# Nanobody variants against a Streptomyces carrier domain-containing protein

Target, a carrier domain-containing protein from Streptomyces: MTAAALLEILDDLRARPHAPDRAPVQHAALGYLTALVREGLDLDEQEPIPDDRPIGEVGVDSLLALELGDRIAEDIGVTLSAETLADQPTLRELADRLAAEVPAAAA

Starting nanobody, numbered sequentially along the chain: EVQLQESGGGLVQAGGSLRLSCAASGRTSGIFLMGWFRQAPGKEREFVAEILWGSGYTYYADSVKGRFTISRDNAKNTVYLQMNSLKPEDTAVYYCAAASVSRGLSLYWGQGTQVTVSS

Co-folded model of the target and the binder:
């Protein structure tokens, strides 16, 4: 993955912030995080991943959480703190946090 | 590694309808978002519609809300754009796009399909 590819996706997501509704950015962030977790847990594409349970209950242990954080920093340039991941957020909460930080990281 | 093929474009009279399709092949397992963009001659490419893979959430540009519908076939990595009440202003090359995580975060584009709406 190169920074140029990430910037194209970030630019596409950011091109819609002029709309008063940020739900598309929040949904895209949730889709992205869910896809990362599916890949990390090697789950079937048909297997549902709950977005309203603490990530530890979904199967995200300490090692996978660190790998997700590294991947997010590499892909988008956003650094999530170890405390944020250790607090056992839901995927929905992480997506909200990521969506809120995407414009600030790119600016 | 993801290939996108659009189809369904053509010539149609104003007020008419067309249905575009976009089939994804290759390394499709990491796709989490697909959508449509369009580019008229001499204009910048603009967003039209998108659909999220997991939730099925959809989002539309204001210029097409109420007239266009994006949908997907869960069994075939394929999305559709139903375009109703077409206007000459909808004339453009329509591009399918897909976002994927399977080889890092990447955005893939199709080759485009021409839609021409005559008055």
């Amino acid at each position: 993955m190169t920074a140029a590819a990430l910037l194209e996706i970030l630019d596409d997501l950011r091109a819609r912030p002029h709309a008063p509704d940020r739900a598309p950015v929040q949904h895209a962030a949730l889709g992205y995080l869910t896809a990362l977790v599916r890949e990390g847990l090697d789950l079937d594409e048909q297997e549902p991943i709950p977005d309203d349970r603490p990530i530890g209950e979904v199967g995200v242990d300490s090692l996978l959480a660190l790998e997700l954080g590294d991947r997010i920093a590499e892909d988008i340039g956003v650094t999530l703190s170890a405390e944020t991941l250790a607090d056992q957020p839901t995927l929905r909460e992480l997506a909200d946090r990521l969506a809120a930080e995407v414009p600030a990281a790119a600016a | 590694e993801v290939q996108l093929q659009e189809s369904g474009g053509g010539l149609v009279q104003a007020g008419g309808s067309l249905r575009l399709s976009c089939a994804a092949s290759g390394r499709t397992s990491g796709i989490f978002l697909m959508g449509w963009f369009r580019q008229a001659p001499g204009k910048e490419r603009e967003f039209v519609a998108e659909i999220l893979w997991g939730s099925g959430y959809t989002y539309y540009a204001d210029s097409v809300k109420g007239r266009f519908t994006i949908s997907r076939d869960n069994a075939k990595n394929t999305v559709y754009l139903q375009m109703n009440s077409l206007k000459p202003e909808d004339t453009a090359v329509y591009y399918c796009a897909a976002a994927s995580v399977s080889r890092g975060l990447s955005l893939y584009w199709g080759q485009g399909t021409q839609v021409t709406v005559s008055s």

All structures and binding outcomes here are computed, not measured.

Variant 1. The binder takes F32Y and S106F. Its Phe32, in CDR1, rests on target Gly31, Tyr32 and Ala35, while Ser106, in CDR3, grazes target Met1. In the presence of these substitutions, predicted binding appears greatly diminished, and the starting design remains the incumbent. No reliable pose emerges. A hydroxyl may fit poorly against that helical patch, but S106F could also be responsible.

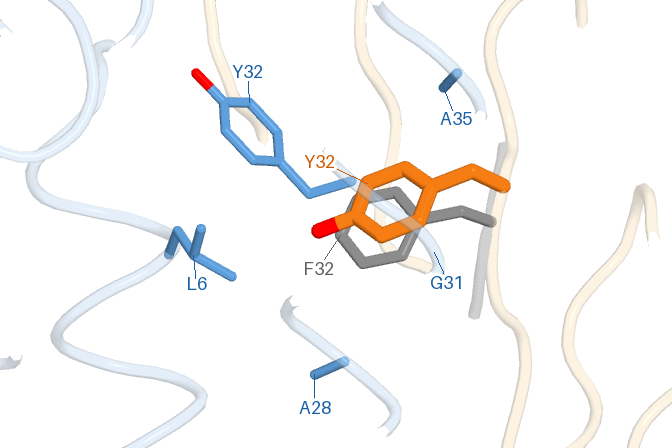
F32Y near target Gly31, Tyr32 and Ala35, with the old side chain gray, the new one orange and target residues blue. In every panel, a dashed line is a polar contact in that particular model; the text counts only contacts that most of the models share.

Variant 2. R103T and S106T alter CDR3, where Arg103 has no lasting target contact and Ser106 only brushes target Met1. So modified, the binder is predicted to bind about as before, and the incumbent stays. Neither threonine engages the target steadily, suggesting that these side chains contribute little.

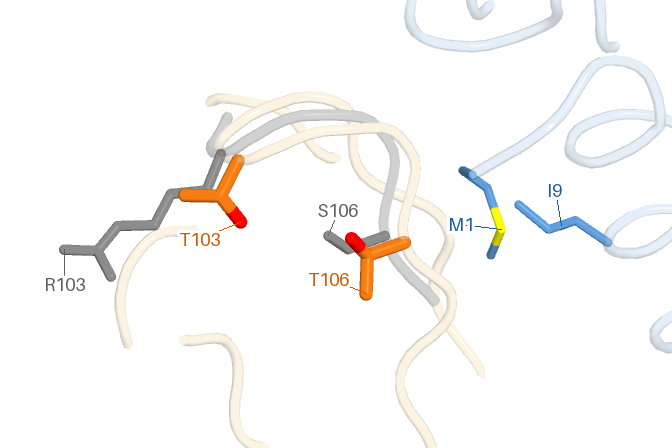
S106T and R103T, with target Met1 and Ile9.

Variant 3. L33M, L52R, Y57N and L107E come together. In CDR2, Leu52 lies against target His27 and Ala28, and Tyr57 against His27. Binder Leu33 skims target Ala28, and Leu107 has no steady partner. Judged against the incumbent, the set confers sharply diminished predicted binding and is dropped. The binder cannot be placed with confidence, perhaps because charged and small polar side chains replace two packing surfaces at target His27.

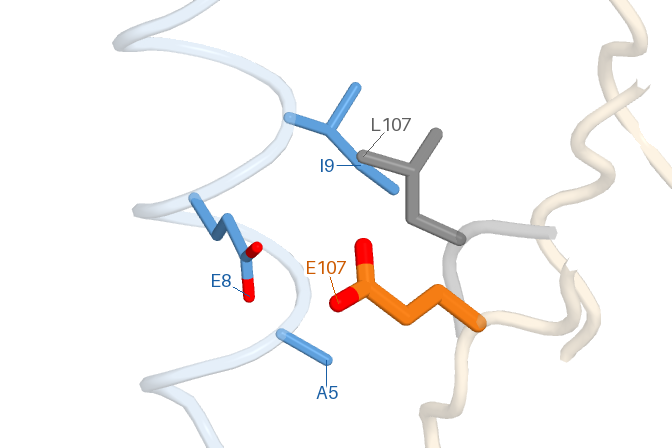
L107E, with target Ala5, Glu8 and Ile9.

Variant 4. F32L, L52F, S102R and L105I span all three loops. Binder Phe32 and Leu52 cover the target helix from His27 to Ala35, Ser102 grazes target Glu39, and Leu105 sits on target Tyr32 and Asp75. Once these are made, the binder is expected to grip far more loosely than the incumbent, which stands. There is no dependable pose. Three substitutions preserve hydrophobicity, so shape may matter, though the added arginine confounds that reading.

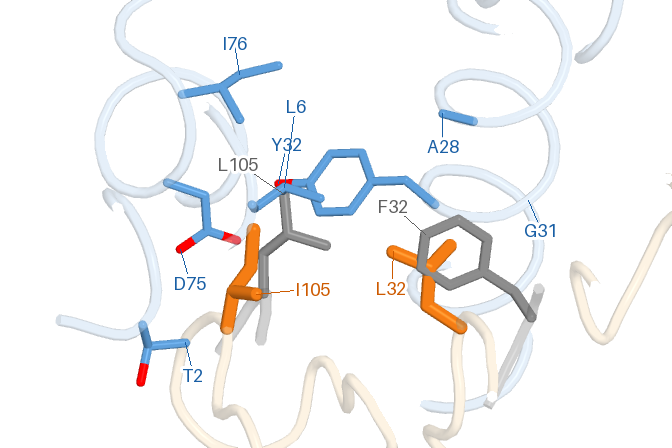
L105I and F32L, with target Gly31, Tyr32 and Asp75.

Variant 5. The substitutions are S29N, G30L, L105V and S106A. Binder Ser29 contacts target loop residue Glu45, and Leu105 contacts target Tyr32 and Asp75. Gly30 and Ser106 lightly touch target Ala35 and Met1, respectively. When introduced, the set impairs predicted binding and is not kept. Leu30 reaches target Glu39, Val105 adds target Ala5, Leu6 and a backbone hydrogen bond to Asp75, and binder Phe47 meets target Leu13. Asn29 only skims target Arg38 and Glu45, and Ala106 has no steady contact. These changes, mostly gains, do not explain the decline.

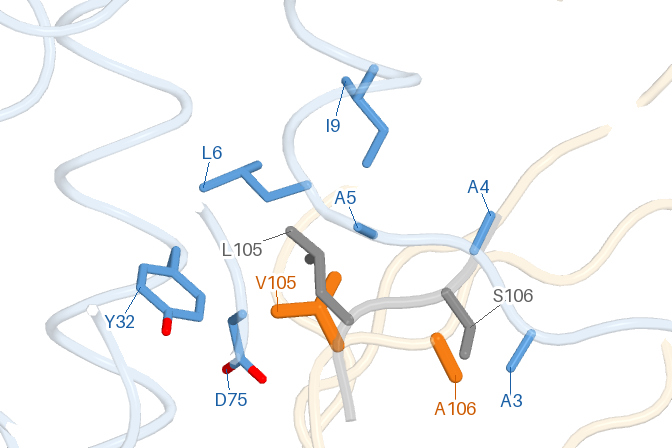
L105V and S106A, with target Ala5, Leu6, Tyr32 and Asp75.

Variant 6. S29T, E50D, L52W and L107I are combined. Binder Ser29 meets target Glu45, Glu50 brushes target Pro24, Leu52 covers target His27 and Ala28, and Leu107 lacks a stable contact. With these, the variant likely ranks below the incumbent in predicted binding and is set aside. Trp52 keeps the same partners, Asp50 and Ile107 hold none, and binder Thr28, Thr29 (through a backbone bond) and Asn77 hydrogen-bond to target Glu45. The contacts leave the loss unexplained, although exposed hydrogen bonds often gain little over bonds to water.

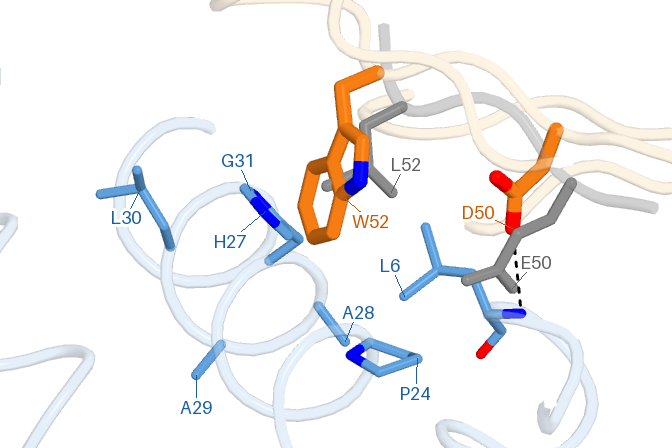
L52W and E50D, with target Pro24, His27 and Ala28.

Variant 7. L52N accompanies V101F, R103D and G104P. Binder Val101 nestles against target Tyr32, Ala35 and Leu36, with a backbone hydrogen bond to Arg71. Leu52 covers target His27 and Ala28, Gly104 grazes target Arg71 and Asp75, and Arg103 is unengaged. In their presence, modelled binding appears much diminished, so the incumbent holds. No trustworthy pose results. Phenylalanine may crowd the valine's site, or proline may distort CDR3.

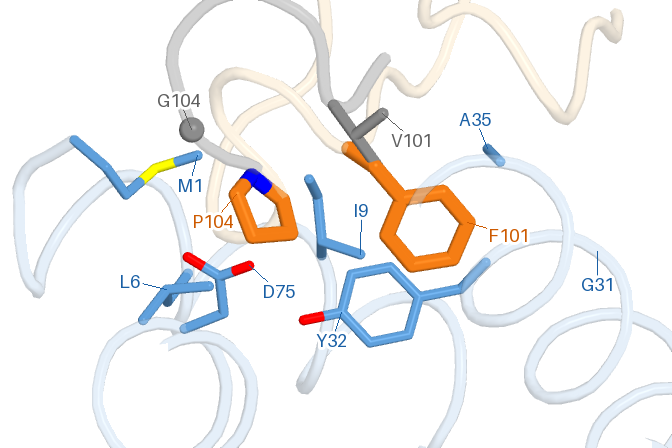
V101F and G104P laid onto the incumbent's pose, with target Tyr32, Ala35 and Asp75.

Variant 8. S29R, G30V, F32K and L52F alter CDR1 and CDR2. Ser29 touches target Glu45, Gly30 skims target Ala35, and Phe32 and Leu52 line the target helix from His27 to Ala35. Carrying these, the binder is predicted to bind far less readily, and none is retained. Its placement is uncertain, but lysine plausibly makes a poor replacement for a ring lying over glycine and alanine.

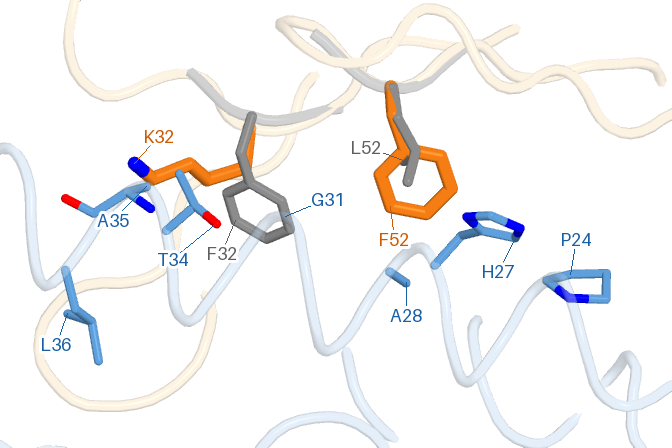
L52F and F32K laid onto the incumbent's pose, with target His27, Ala28, Gly31 and Ala35.

Variant 9. F32Y and V101K replace two binder residues that both contact target Tyr32 and Ala35. Judged against the incumbent, the pair confers much weaker computed binding and is discarded. No convincing pose is found. Lysine may bring an unpaired charge beside target Leu36, although F32Y, shared with variant 1, could be sufficient.

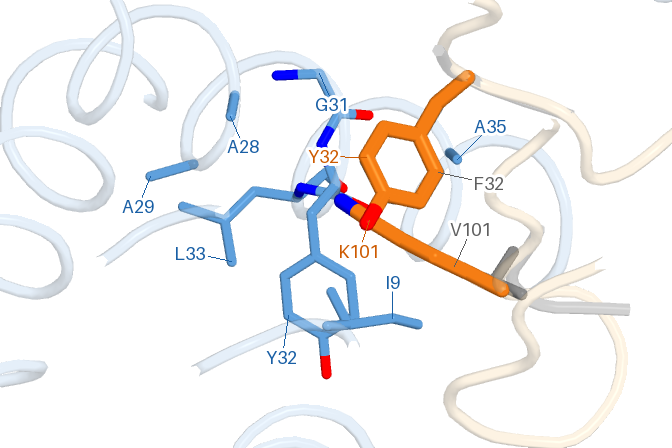
V101K and F32Y laid onto the incumbent's pose, with target Gly31, Tyr32 and Ala35.

Variant 10. The binder receives S29K, F32V, Y57Q and R103I. Ser29 meets target Glu45, Phe32 target Gly31, Tyr32 and Ala35, and Tyr57 target His27, while Arg103 has no regular partner. Once these are made, the expected grip is far looser, leaving the incumbent in place. The pose is unresolved. Losing two aromatic rings may leave the target helix poorly covered.

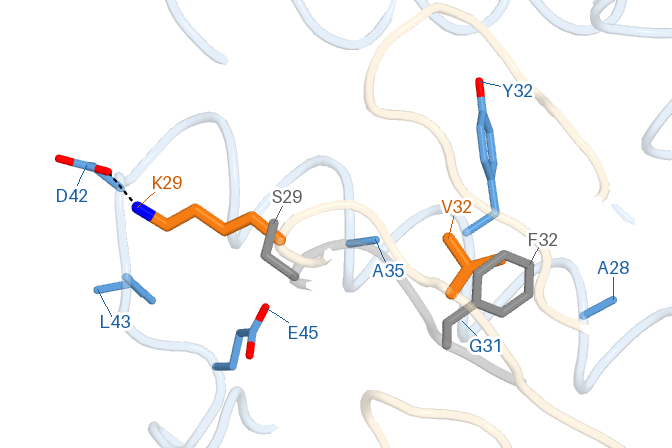
F32V and S29K, with target Gly31, Tyr32, Ala35 and Glu45.

Variant 11. F32R, L52N, L105F and L107V enter together. Binder Phe32 and Leu105 both touch target Tyr32, Leu52 rests on target His27 and Ala28, and Leu107 is unengaged. When introduced, they severely impair predicted binding and are dropped. Without a reliable pose, one possible cause is the exchange of nonpolar packing for polar groups at binder positions 32 and 52.

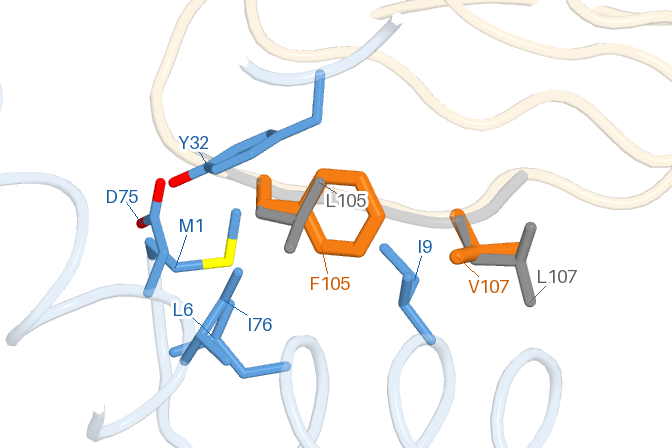
L105F and L107V laid onto the incumbent's pose, with target Ile9, Tyr32 and Asp75.

Variant 12. Y57T joins R103F, L105K and S106W. Tyr57 lies on target His27 and Leu105 on target Tyr32 and Asp75, whereas Arg103 and Ser106 make little or no contact. With these, the binder likely ranks far below the incumbent in predicted affinity and is not carried forward. No pose is secure. Lysine could in principle pair with target Asp75, but lost packing or added CDR3 bulk may outweigh that.

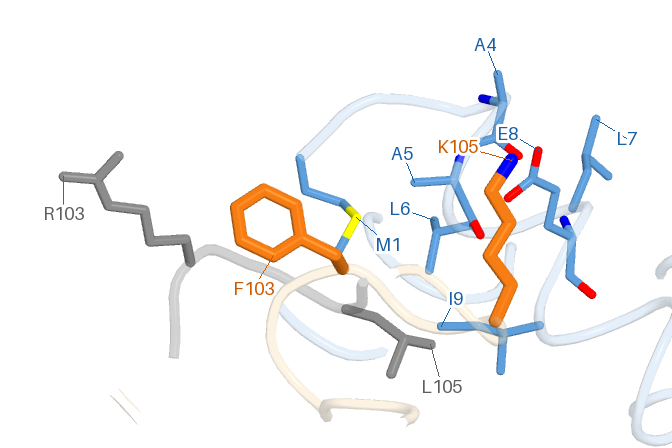
L105K and R103F laid onto the incumbent's pose, with target Met1, Ala5, Leu6 and Ile9.

Variant 13. L52H and S55D both fall in CDR2. Leu52 contacts target His27 and Ala28, and Ser55 has no steady partner. In the presence of this pair, predicted binding appears enhanced, and the variant becomes the incumbent. The pose shifts. His52 retains both contacts, while Asp55 rests against target His27 and hydrogen-bonds to it. A carboxylate suits a histidine's ring NH, which may explain the gain, but neither substitution is tested alone.

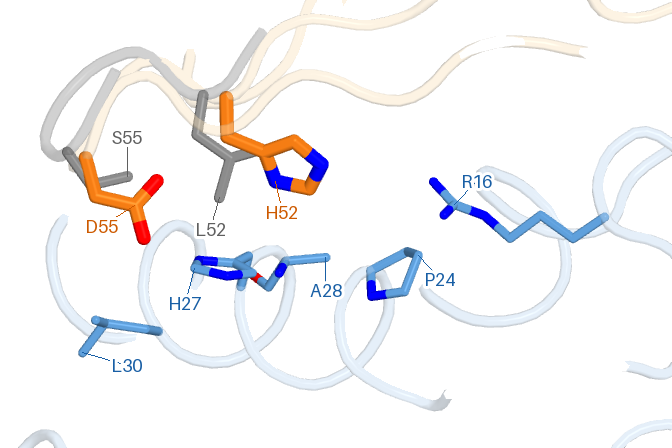
L52H and S55D, with target Pro24, His27 and Ala28.

Variant 14. W53I, A99L, V101I and S106G are added to the design carrying His52 and Asp55. Ala99 just reaches target Ile9, Val101 sits on target Tyr32, Ala35 and Leu36, and Trp53 and Ser106 lack stable contacts. The binder is now predicted to bind more readily, and all four pass into the incumbent. Leu99 presses on target Ala5 and Ile9. Ile101 keeps the valine's contacts, including the backbone bond to target Arg71, and adds target Glu39. Ile53 and Gly106 remain unengaged. The larger aliphatic side chains probably fill space against two target helices, though individual credit cannot be assigned.

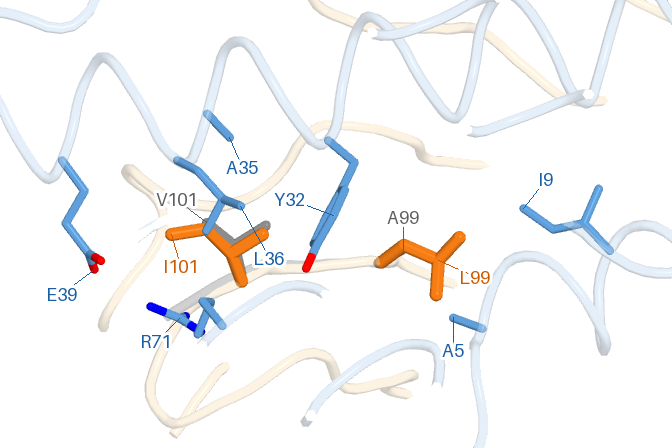
V101I and A99L, with target Ala5, Ile9, Tyr32, Leu36 and Glu39.

Variant 15. The substitutions are S29K, Y57M, Y59M and I101N. In the incumbent, Ser29 has a backbone hydrogen bond to target Glu45, Tyr57 covers target Ala23, Pro24 and His27, and Tyr59 covers target Leu13, Arg16 and Pro24. Ile101 occupies the patch around target Leu36. Judged against that design, the set confers greatly diminished predicted binding and is rejected. Met57 keeps only target His27, and Met59 only Pro24. Lys29 trades target Glu45 for a salt bridge to Asp42. Asn101 hydrogen-bonds to the backbone of target Tyr32 but loses Glu39, and binder Phe32 picks up target Ala35. The new polar bonds seemingly cannot repay the reduced packing.

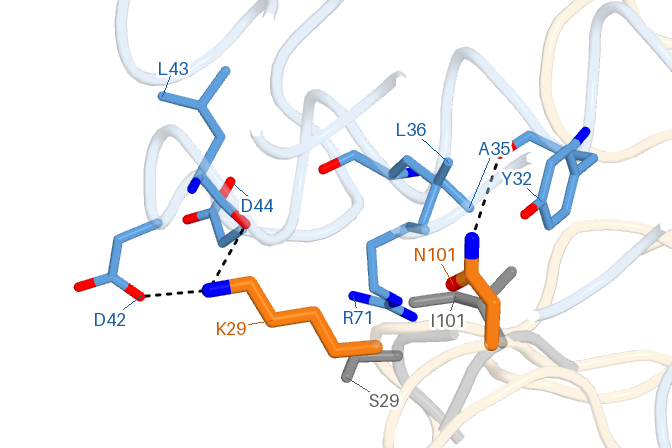
I101N and S29K, with target Tyr32, Leu36, Asp42 and Arg71.

Variant 16. G30R is paired with I101L. Gly30 brushes target Ala35, while Ile101 contacts target Tyr32, Ala35, Leu36, Glu39 and Arg71. With this pair, the binder likely ranks far below the incumbent in predicted binding, and neither is kept. Arg30 forms a salt bridge with target Glu39, but Leu101 loses that residue and the backbone bond to target Arg71. Binder Leu105 also loses its backbone bond to target Asp75. Altered branching may displace CDR3, although the arginine could contribute.

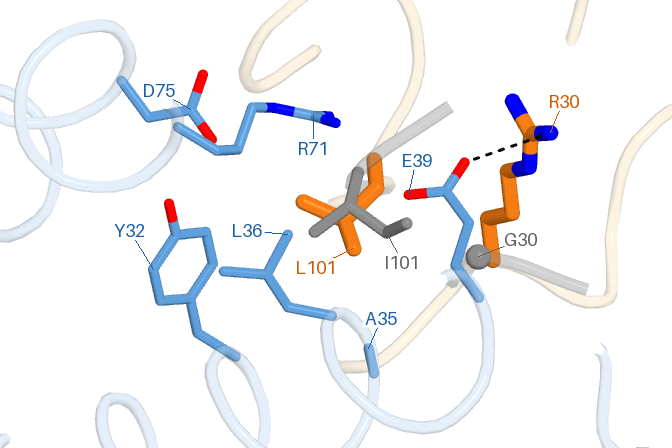
I101L and G30R, with target Tyr32, Glu39, Arg71 and Asp75.

The best design overall is variant 14, carrying L52H, W53I, S55D, A99L, V101I and S106G. Its predicted binding is far better than the starting design's, and its modelled interface is moderately confident.

Final sequence: EVQLQESGGGLVQAGGSLRLSCAASGRTSGIFLMGWFRQAPGKEREFVAEIHIGDGYTYYADSVKGRFTISRDNAKNTVYLQMNSLKPEDTAVYYCAALSISRGLGLYWGQGTQVTVSS

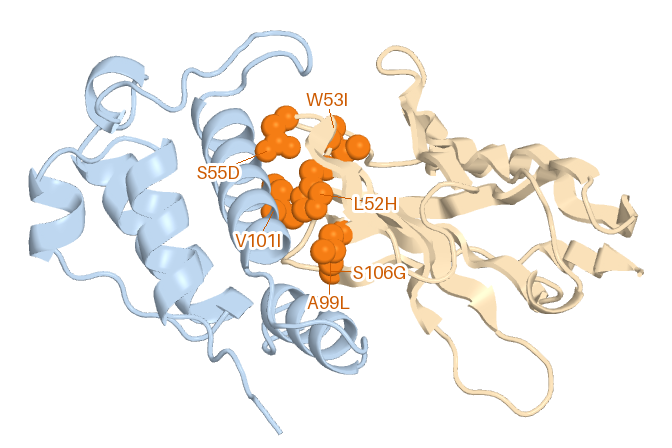
The whole final complex, with the target pale blue, the binder pale orange and side chains that differ from the start as orange spheres.

Against this target, the predictions favor closely fitted nonpolar packing on the helices. In CDR3, that means Leu99 on target Ala5 and Ile9, a β-branched aliphatic residue such as Ile101 on target Tyr32, Ala35 and Leu36, and Leu105 on target Tyr32, with backbone bonds to target Arg71 and Asp75 intact. In CDR2, they favor the polar pair His52 and Asp55 at target His27, alongside aromatic Tyr57 and Tyr59 around target Pro24. In CDR1, they favor keeping Phe32 over target Gly31 and Tyr32, and small Ser29 beside target Glu45.

The predictions disfavor variants that replace binder Phe32, Leu105 or the two CDR2 tyrosines, or that put phenylalanine, lysine, asparagine or leucine at position 101. Extra salt bridges and hydrogen bonds do not appear to compensate for disturbed packing. Because every variant combines substitutions, these preferences for individual positions remain inferences.